The target is the sulfurtransferase TusA from Pseudomonadota.

Target sequence: MGMDMVNVVLDMKGLSCPRPLIGAKRMVDELAAGQVLLLVSDCPGTQDDLFAWAKLTGNQILKTEKMPDGGTGYHIQKGKGHAHNANVTLDIRGAVCPGPIVEAKKLLNGMQTGEVLKLVSDCPGVQSDIGGWASATGMTLLETVESAAGVHEFYIRKG

Starting minibinder: GFRIEEFDDRYIVTYRDRDGDEVRIYAEIRDGVITIRLTSADDDVLEFFPEILRFLQRIFEERSR

Computed backbone of the complex, before any changes:
Amino acid sequence: MGMDMVNVVLDMKGLSCPRPLIGAKRMVDELAAGQVLLLVSDCPGTQDDLFAWAKLTGNQILKTEKMPDGGTGYHIQKGKGHAHNANVTLDIRGAVCPGPIVEAKKLLNGMQTGEVLKLVSDCPGVQSDIGGWASATGMTLLETVESAAGVHEFYIRKG
Amino acid sequence: GFRIEEFDDRYIVTYRDRDGDEVRIYAEIRDGVITIRLTSADDDVLEFFPEILRFLQRIFEERSR
């Protein structure tokens, strides 16, 4: 199950922090988006290091597991190059269309050119409408990410 | 540099660090997975990870053709 998704294994048991993080960063930088590194480490600080790094860099820790022969395995997926940091986040799940786009527009009007809004919505109509809306209003839809079933995150740069 | 010795699906990557000590990295390509295992705590080897992985990935791609 987990091994079916693994492209590279890096075994760094016995090495002290921060070496496992540094090794992981260097390997992940060489992966194509979507590929998975299994990092094995027995240094106690590795988990905190990796989760902080993954959050900042747009890579994802898919799974953490105790390895049969020792240490902890971290399944790290190379991000798809879409880890924009948003200046503003609007989480408007539960709102029906056209509400999410209406509220996004209000926030974008108050933002500076070049700033990025992250819009989180579970209304299917937003996905179909947001691209046309962005084009028509001078905004740029940078990315769309499905973060859970039926939940999409839209990264919109103020034009 | 480093040198690589190939034994079927296994690879021994050897280089000398800044102190002149020989460092070995064990790798294998099996069932579509590249595995790399370190045998020492050498900061210099971390610098070579991109080159080592690129080399192994190239071998994997050539064997898949």

All structures and effects described here come from computational prediction, not from measurement.

## Mutant 1: strand 3

Val23Gly appears, in the prediction, to have no effect on binding to the target. Neither side chain at this binder position makes steady contact with TusA, so the starting design remains the current lead.

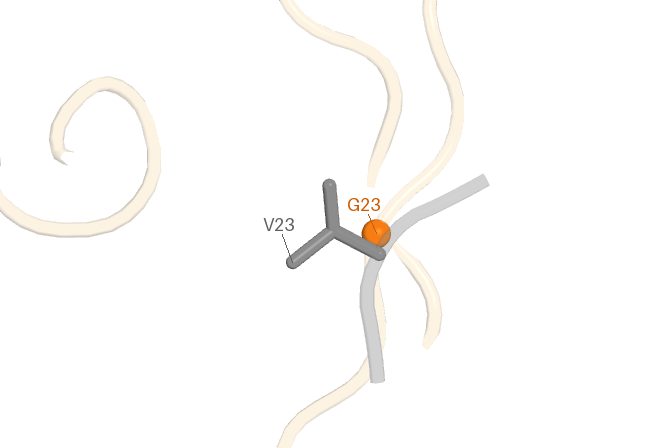
Val23Gly, with no target residue near enough to draw; close-ups show old side chains in gray, new ones in orange and target residues in blue. Throughout, dashed lines are the polar contacts of just the one model drawn; the discussion ignores those that don't recur across predictions.

## Mutant 2: strand 4 and helix 1

Ile34Thr/Arg37Thr/Leu38Tyr/Leu46Asp is expected to weaken binding greatly, and no reliable complex emerges. In the lead, strand 4 pairs with a target strand: Ile34 forms backbone hydrogen bonds with the target's Asn7 and Val9, and Leu38 with its Asp11, which Arg37 also rests against. Leu38 touches target Met12 and Leu15, while Leu46 lies against target Arg19 and Ile22. A bulky tyrosine or a charged aspartate may fit these largely nonpolar contacts poorly.

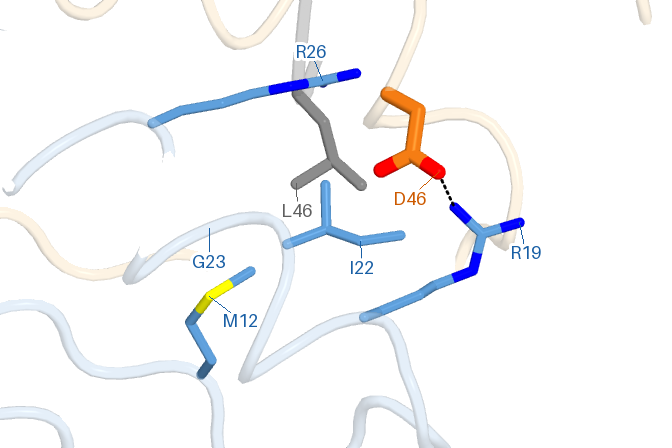
Leu46Asp beside target Met12, Arg19, Ile22, Gly23 and Arg26.

## Mutant 3: strand 4 and position 54

Ile34Gln/Thr35Asp/Ile36Asn/Arg54Leu behaves in the model as a severely compromised binder, with no trustworthy placement on TusA. In the lead, Thr35 contacts target Val9, and Ile36 continues the backbone pairing while nestling against target Leu10 and Met27. Swapping β-branched residues, which favor strands, for more polar ones may undermine this segment. Leucine also cannot replace the salt bridge from Arg54 to target Glu30.

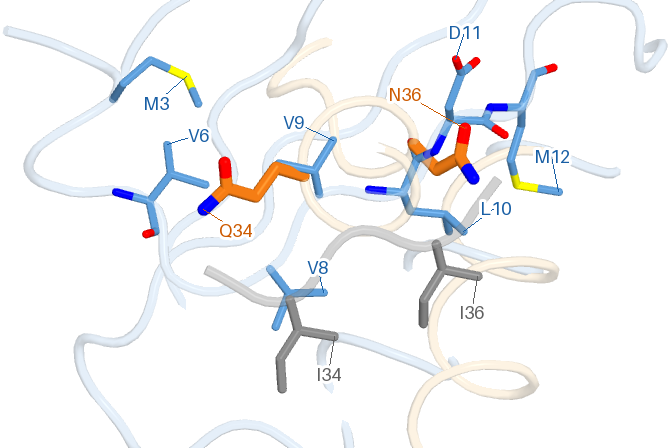
Ile34Gln and Ile36Asn, laid onto the earlier design's pose, near target Val8, Val9, Leu10 and Asp11.

## Mutant 4: position 41 and helix 1

Ala41Tyr/Glu47Gln/Phe49Val/Leu53Val appears to sharply impair predicted binding, leaving the docking uncertain. The lead's Phe49 covers target Leu10, Met12, Gly23 and Met27, and Leu53 meets target Val8, Met27 and Glu30. Valines may be too short for this hydrophobic patch and are poorer helix formers. The mutant also removes the charge that pairs Glu47 with target Arg26.

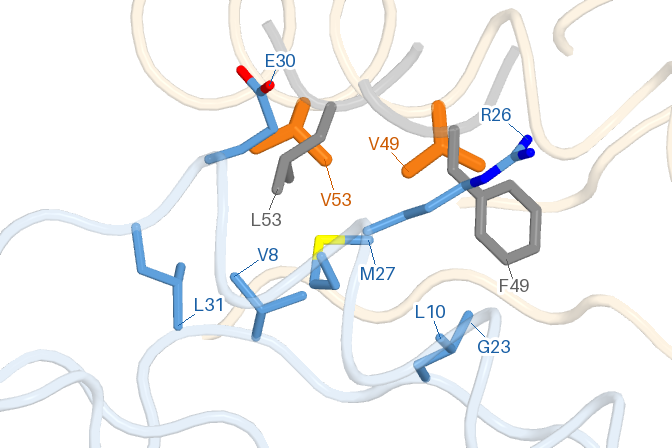
Phe49Val and Leu53Val facing target Val8, Leu10, Met27 and Glu30.

## Mutant 5: position 49

Phe49Leu is expected to improve binding. Leucine keeps the contacts with target Leu10 and Met27 but gives up Met12 and Gly23, and the binder's Leu38 now reaches target Leu10. A smaller, flexible hydrophobic side chain may let its neighbors settle more comfortably than the rigid ring does. This mutant becomes the current lead.

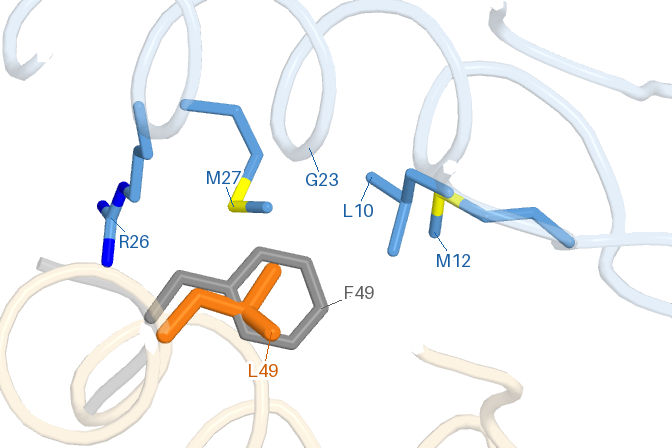
Phe49Leu among target Leu10, Met12, Gly23, Arg26 and Met27.

## Mutant 6: position 35 and helix 1

Thr35Pro/Leu46Gln/Glu47Ala/Leu49Phe is modelled as a far poorer binder, without a dependable bound structure. Proline lacks an amide hydrogen and could distort the pairing strand beside target Val9. Glutamine puts a polar group near target Ile22, and Phe49 reverses the previous substitution. Glu47 only grazes target Arg26 in this lead, so its loss seems a less likely cause.

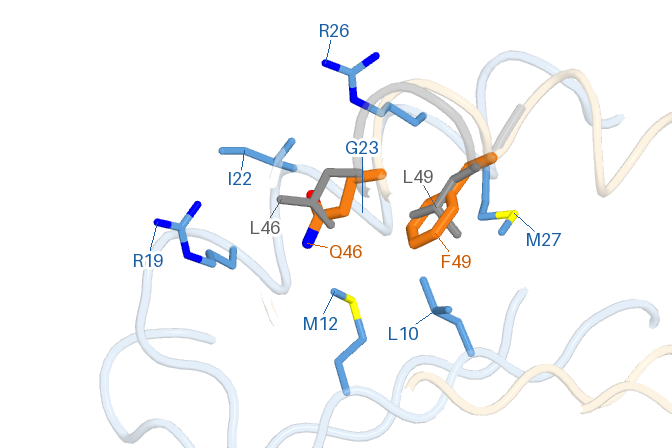
Leu46Gln and Leu49Phe near target Leu10, Arg19, Ile22 and Met27.

## Mutant 7: strand 4 and position 57

Val33Tyr/Ile36Met/Leu38Val/Gln57Met appears to improve predicted binding to the target. Where Val33 only brushes the surface, the larger Tyr33 lies against target Met3, Asn7 and Val9. Met36 and Val38 preserve the backbone pairing, with Met36 still on target Met27 and Val38 on Met12 and Leu15. Both lose target Leu10, however, and Leu49 draws away from Leu10 and Met27. Met57 stays peripheral.

The tyrosine's added coverage is a plausible source of the gain, though it is not tested alone. All four substitutions enter the current lead.

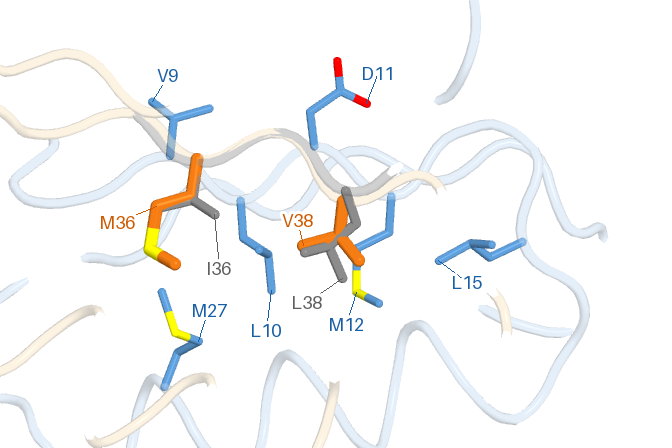
Ile36Met and Leu38Val along target Val9, Asp11, Met12, Leu15 and Met27.

## Mutant 8: helix 1

Leu46Phe/Glu47Arg/Pro50Ala/Arg54Met is expected to weaken binding. Phe46 extends its contacts to target Met12 and Gly23, but Arg47 finds no steady partner, Ala50 loses the hold of Pro50 on target Arg26, and Met54 touches target Glu30 without a salt bridge. These losses may outweigh the ring's extra packing.

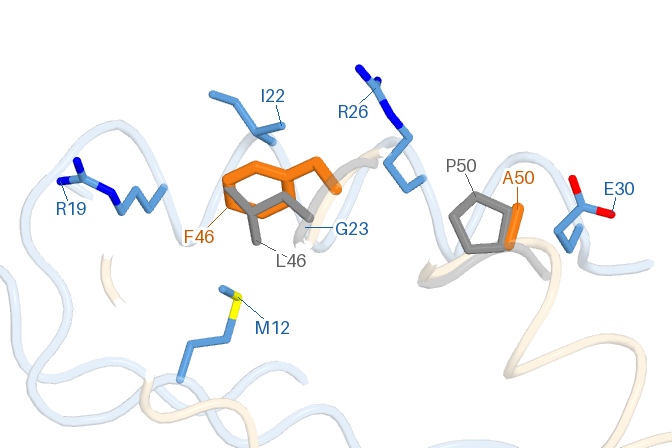
Leu46Phe and Pro50Ala opposite target Met12, Arg19, Ile22, Arg26 and Glu30.

## Mutant 9: strand 4 and position 49

Tyr33Ile/Val38Gly/Ser40Arg/Leu49Ile behaves computationally as a badly compromised binder, and its position on TusA is unresolved. The aromatic ring at 33 is gone, and glycine removes the side chain that meets target Met12 and Leu15 while probably loosening the strand. Arg40 may also be unwelcome near target Leu15.

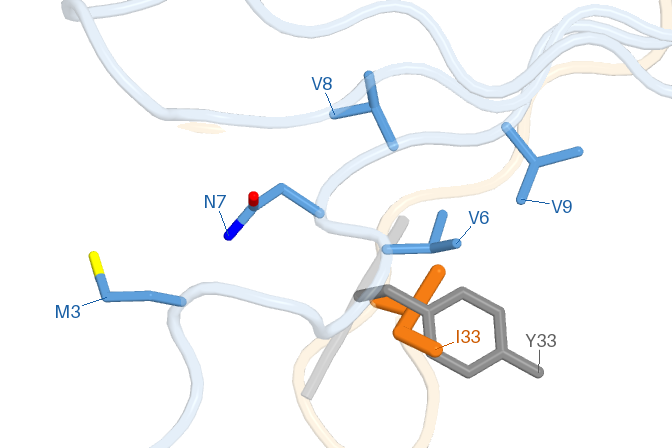
Tyr33Ile near target Met3, Val6, Asn7 and Val9.

## Mutant 10: strand 2

Tyr11Val appears to greatly impair predicted binding. Neither residue steadily touches the target, so the contacts do not explain the result. The tyrosine may support the binder's own fold.

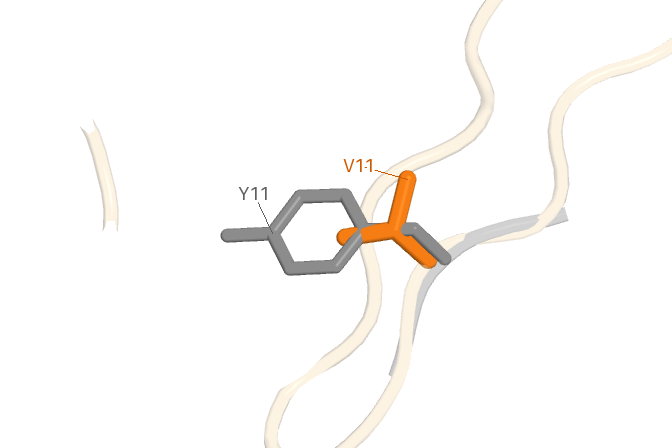
Tyr11Val, with no target residue close enough to show.

## Mutant 11: positions 23, 42, 46 and 61

Val23Gly/Asp42Thr/Leu46Val/Glu61Ala is expected to improve binding. Asp42 has no steady partner, whereas Thr42 hydrogen-bonds to target Arg19 through a backbone group. Val46 keeps target Arg19 and Ile22 and adds Gly23, whose lack of a side chain allows a close approach. The binder's Ala41 shifts from target Arg19 to Leu15, and Leu49 settles onto target Leu10 and Met12, although Arg37 loses a salt bridge to target Asp11.

The binder's Gly23 and Ala61 make no steady contact, and Val23Gly alone was neutral, so the gain probably comes from the changes at 42 and 46. This mutant becomes the current lead.

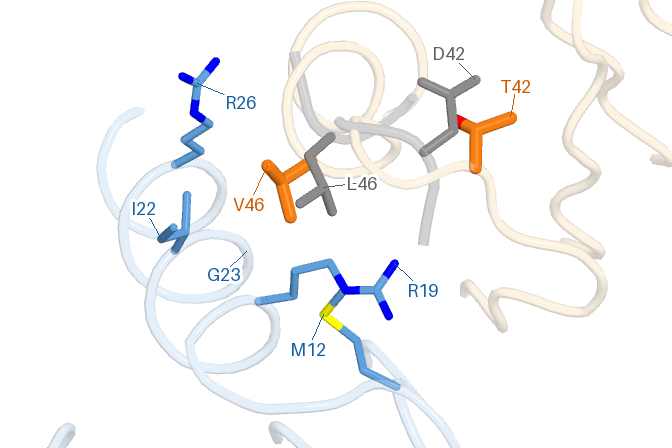
Asp42Thr and Leu46Val near target Arg19, Ile22 and Gly23.

## Mutant 12: position 43

Asp43Val is modelled as a weaker binder. Asp43 only skims target Arg19, yet with valine there, Thr42 and Val46 both lose that arginine and Ala41 leaves target Leu15. The aspartate may shape the loop or attract the nearby positive charge.

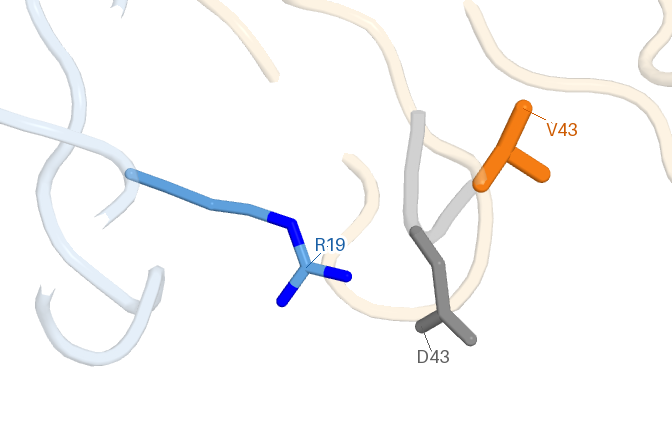
Asp43Val beside target Arg19.

## Mutant 13: positions 33, 41, 50 and 54

Tyr33Met/Ala41Trp/Pro50Lys/Arg54Lys appears to impair predicted binding severely. Met33 trades the tyrosine's contacts for target Val6, Lys50 loses target Arg26, and Lys54 makes no salt bridge to target Glu30 despite its charge. Trp41 spreads over target Met12, Leu15, Arg19 and Ile22, but Thr42 and Val46 lose Arg19, suggesting that it crowds them.

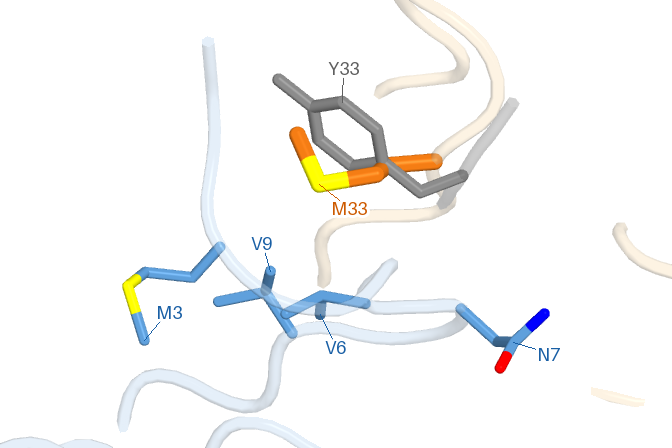
Tyr33Met near target Met3, Val6, Asn7 and Val9.

## Mutant 14: position 21

Asp21Arg is expected to leave binding as is. Neither residue engages TusA, which probably explains why the charge reversal is tolerated. The binder's Tyr33 slips off target Met3 without evident cost, and the lead is unchanged.

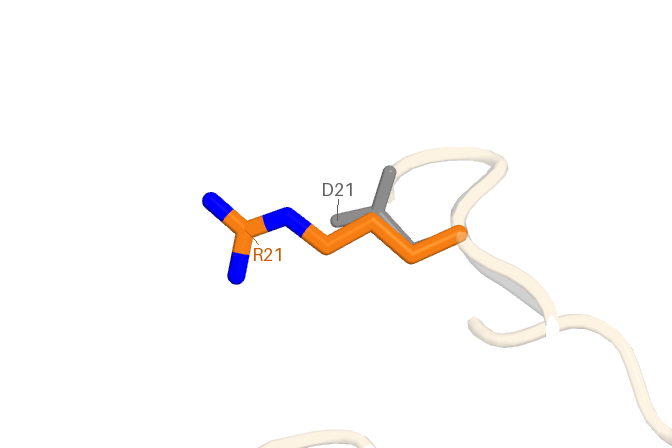
Asp21Arg, with no target residue within drawing range.

## Mutant 15: positions 34, 38, 46 and 54

Ile34Arg/Val38Leu/Val46Ile/Arg54Lys behaves in the model as a much poorer binder, yielding no credible complex. Leu38 was compatible with earlier leads, and Val46Ile is a modest enlargement. A charge within the pairing strand, or a shorter reach toward target Glu30, may matter more, but these effects cannot be separated.

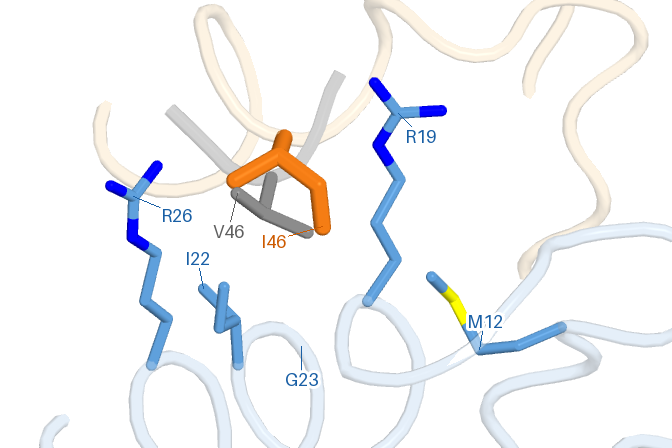
Val46Ile beside target Met12, Arg19, Ile22 and Gly23.

## Mutant 16: positions 35, 37, 46 and 47

Thr35Ala/Arg37Gly/Val46Ile/Glu47Arg appears to impair predicted binding. Ala35 and Gly37 scarcely reach target Val9 and Asp11. Ile46 exchanges target Gly23 for Met12, which Leu49 loses, and the hydrogen bond from Thr42 to target Arg19 disappears. Arg47 now rests on target Arg26 and Asp43 forms a salt bridge with target Arg19, evidently without making up the difference.

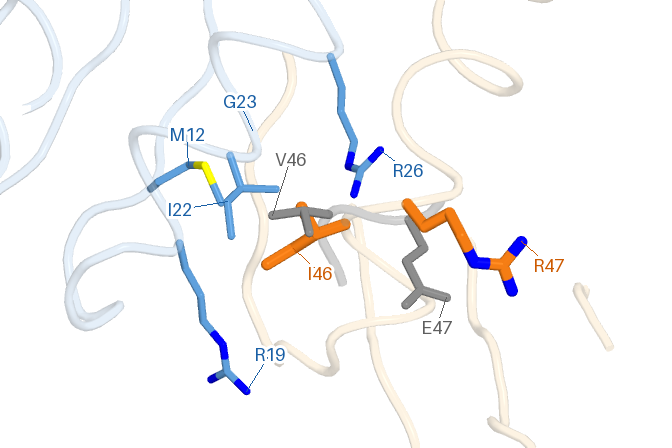
Val46Ile and Glu47Arg near target Met12, Arg19, Ile22 and Arg26.

## Mutant 17: positions 38, 41, 42 and 53

Val38Phe/Ala41Trp/Thr42Tyr/Leu53Val is expected to weaken binding greatly. Phe38 adds target Leu10 and Trp41 again covers a broad patch, but Val46 loses target Arg19, Ile22 and Gly23. Tyr42 lacks the hydrogen bond to Arg19, and Val53 falls short of target Val8. The large rings may be wedging the binder's helix away.

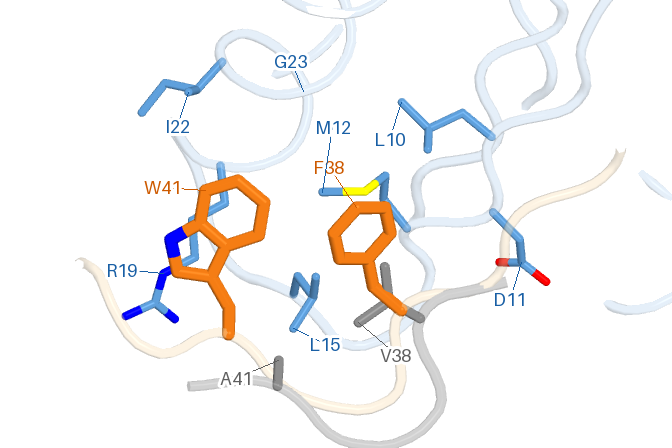
Val38Phe and Ala41Trp against target Leu10, Met12, Leu15, Arg19 and Ile22.

## The final lead

Mutant 11 is the best design overall, with a confidently modelled interface and far better predicted binding than the start. It carries Val23Gly/Val33Tyr/Ile36Met/Leu38Val/Asp42Thr/Leu46Val/Phe49Leu/Gln57Met/Glu61Ala.

Final sequence: GFRIEEFDDRYIVTYRDRDGDEGRIYAEIRDGYITMRVTSATDDVVEFLPEILRFLMRIFAERSR

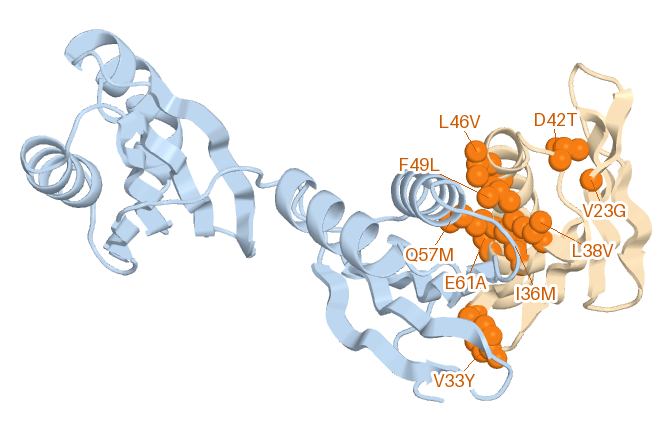
The final complex, with the target in pale blue, the binder in pale orange and side chains that differ from the start as orange spheres.

## What TusA asks of a binder

The predictions favor a strand whose Ile34, Met36 and Val38 pair with the target backbone at Asn7, Val9 and Asp11. Its side chains should cover the neighboring surface, as Tyr33, Thr35 and Arg37 do. On the helix, they favor small to medium hydrophobic residues: Val46 against target Ile22 and Gly23, Leu49 against Leu10 and Met12, and Leu53 against Val8 and Met27. Pro50 rests on target Arg26, and Arg54 supplies the salt bridge to target Glu30. The loop beside target Arg19 does best with a small Ala41, Thr42 and an acidic Asp43.

The predictions disfavor losing the binder's Tyr11 or Asp43, each shown by a single substitution. Combined mutants also suggest avoiding glycine or proline in the pairing strand, polar residues at 36 and 46, bulky rings at 38 and 41, and replacement of Arg54. A larger side chain that gains contacts can cost its neighbors theirs.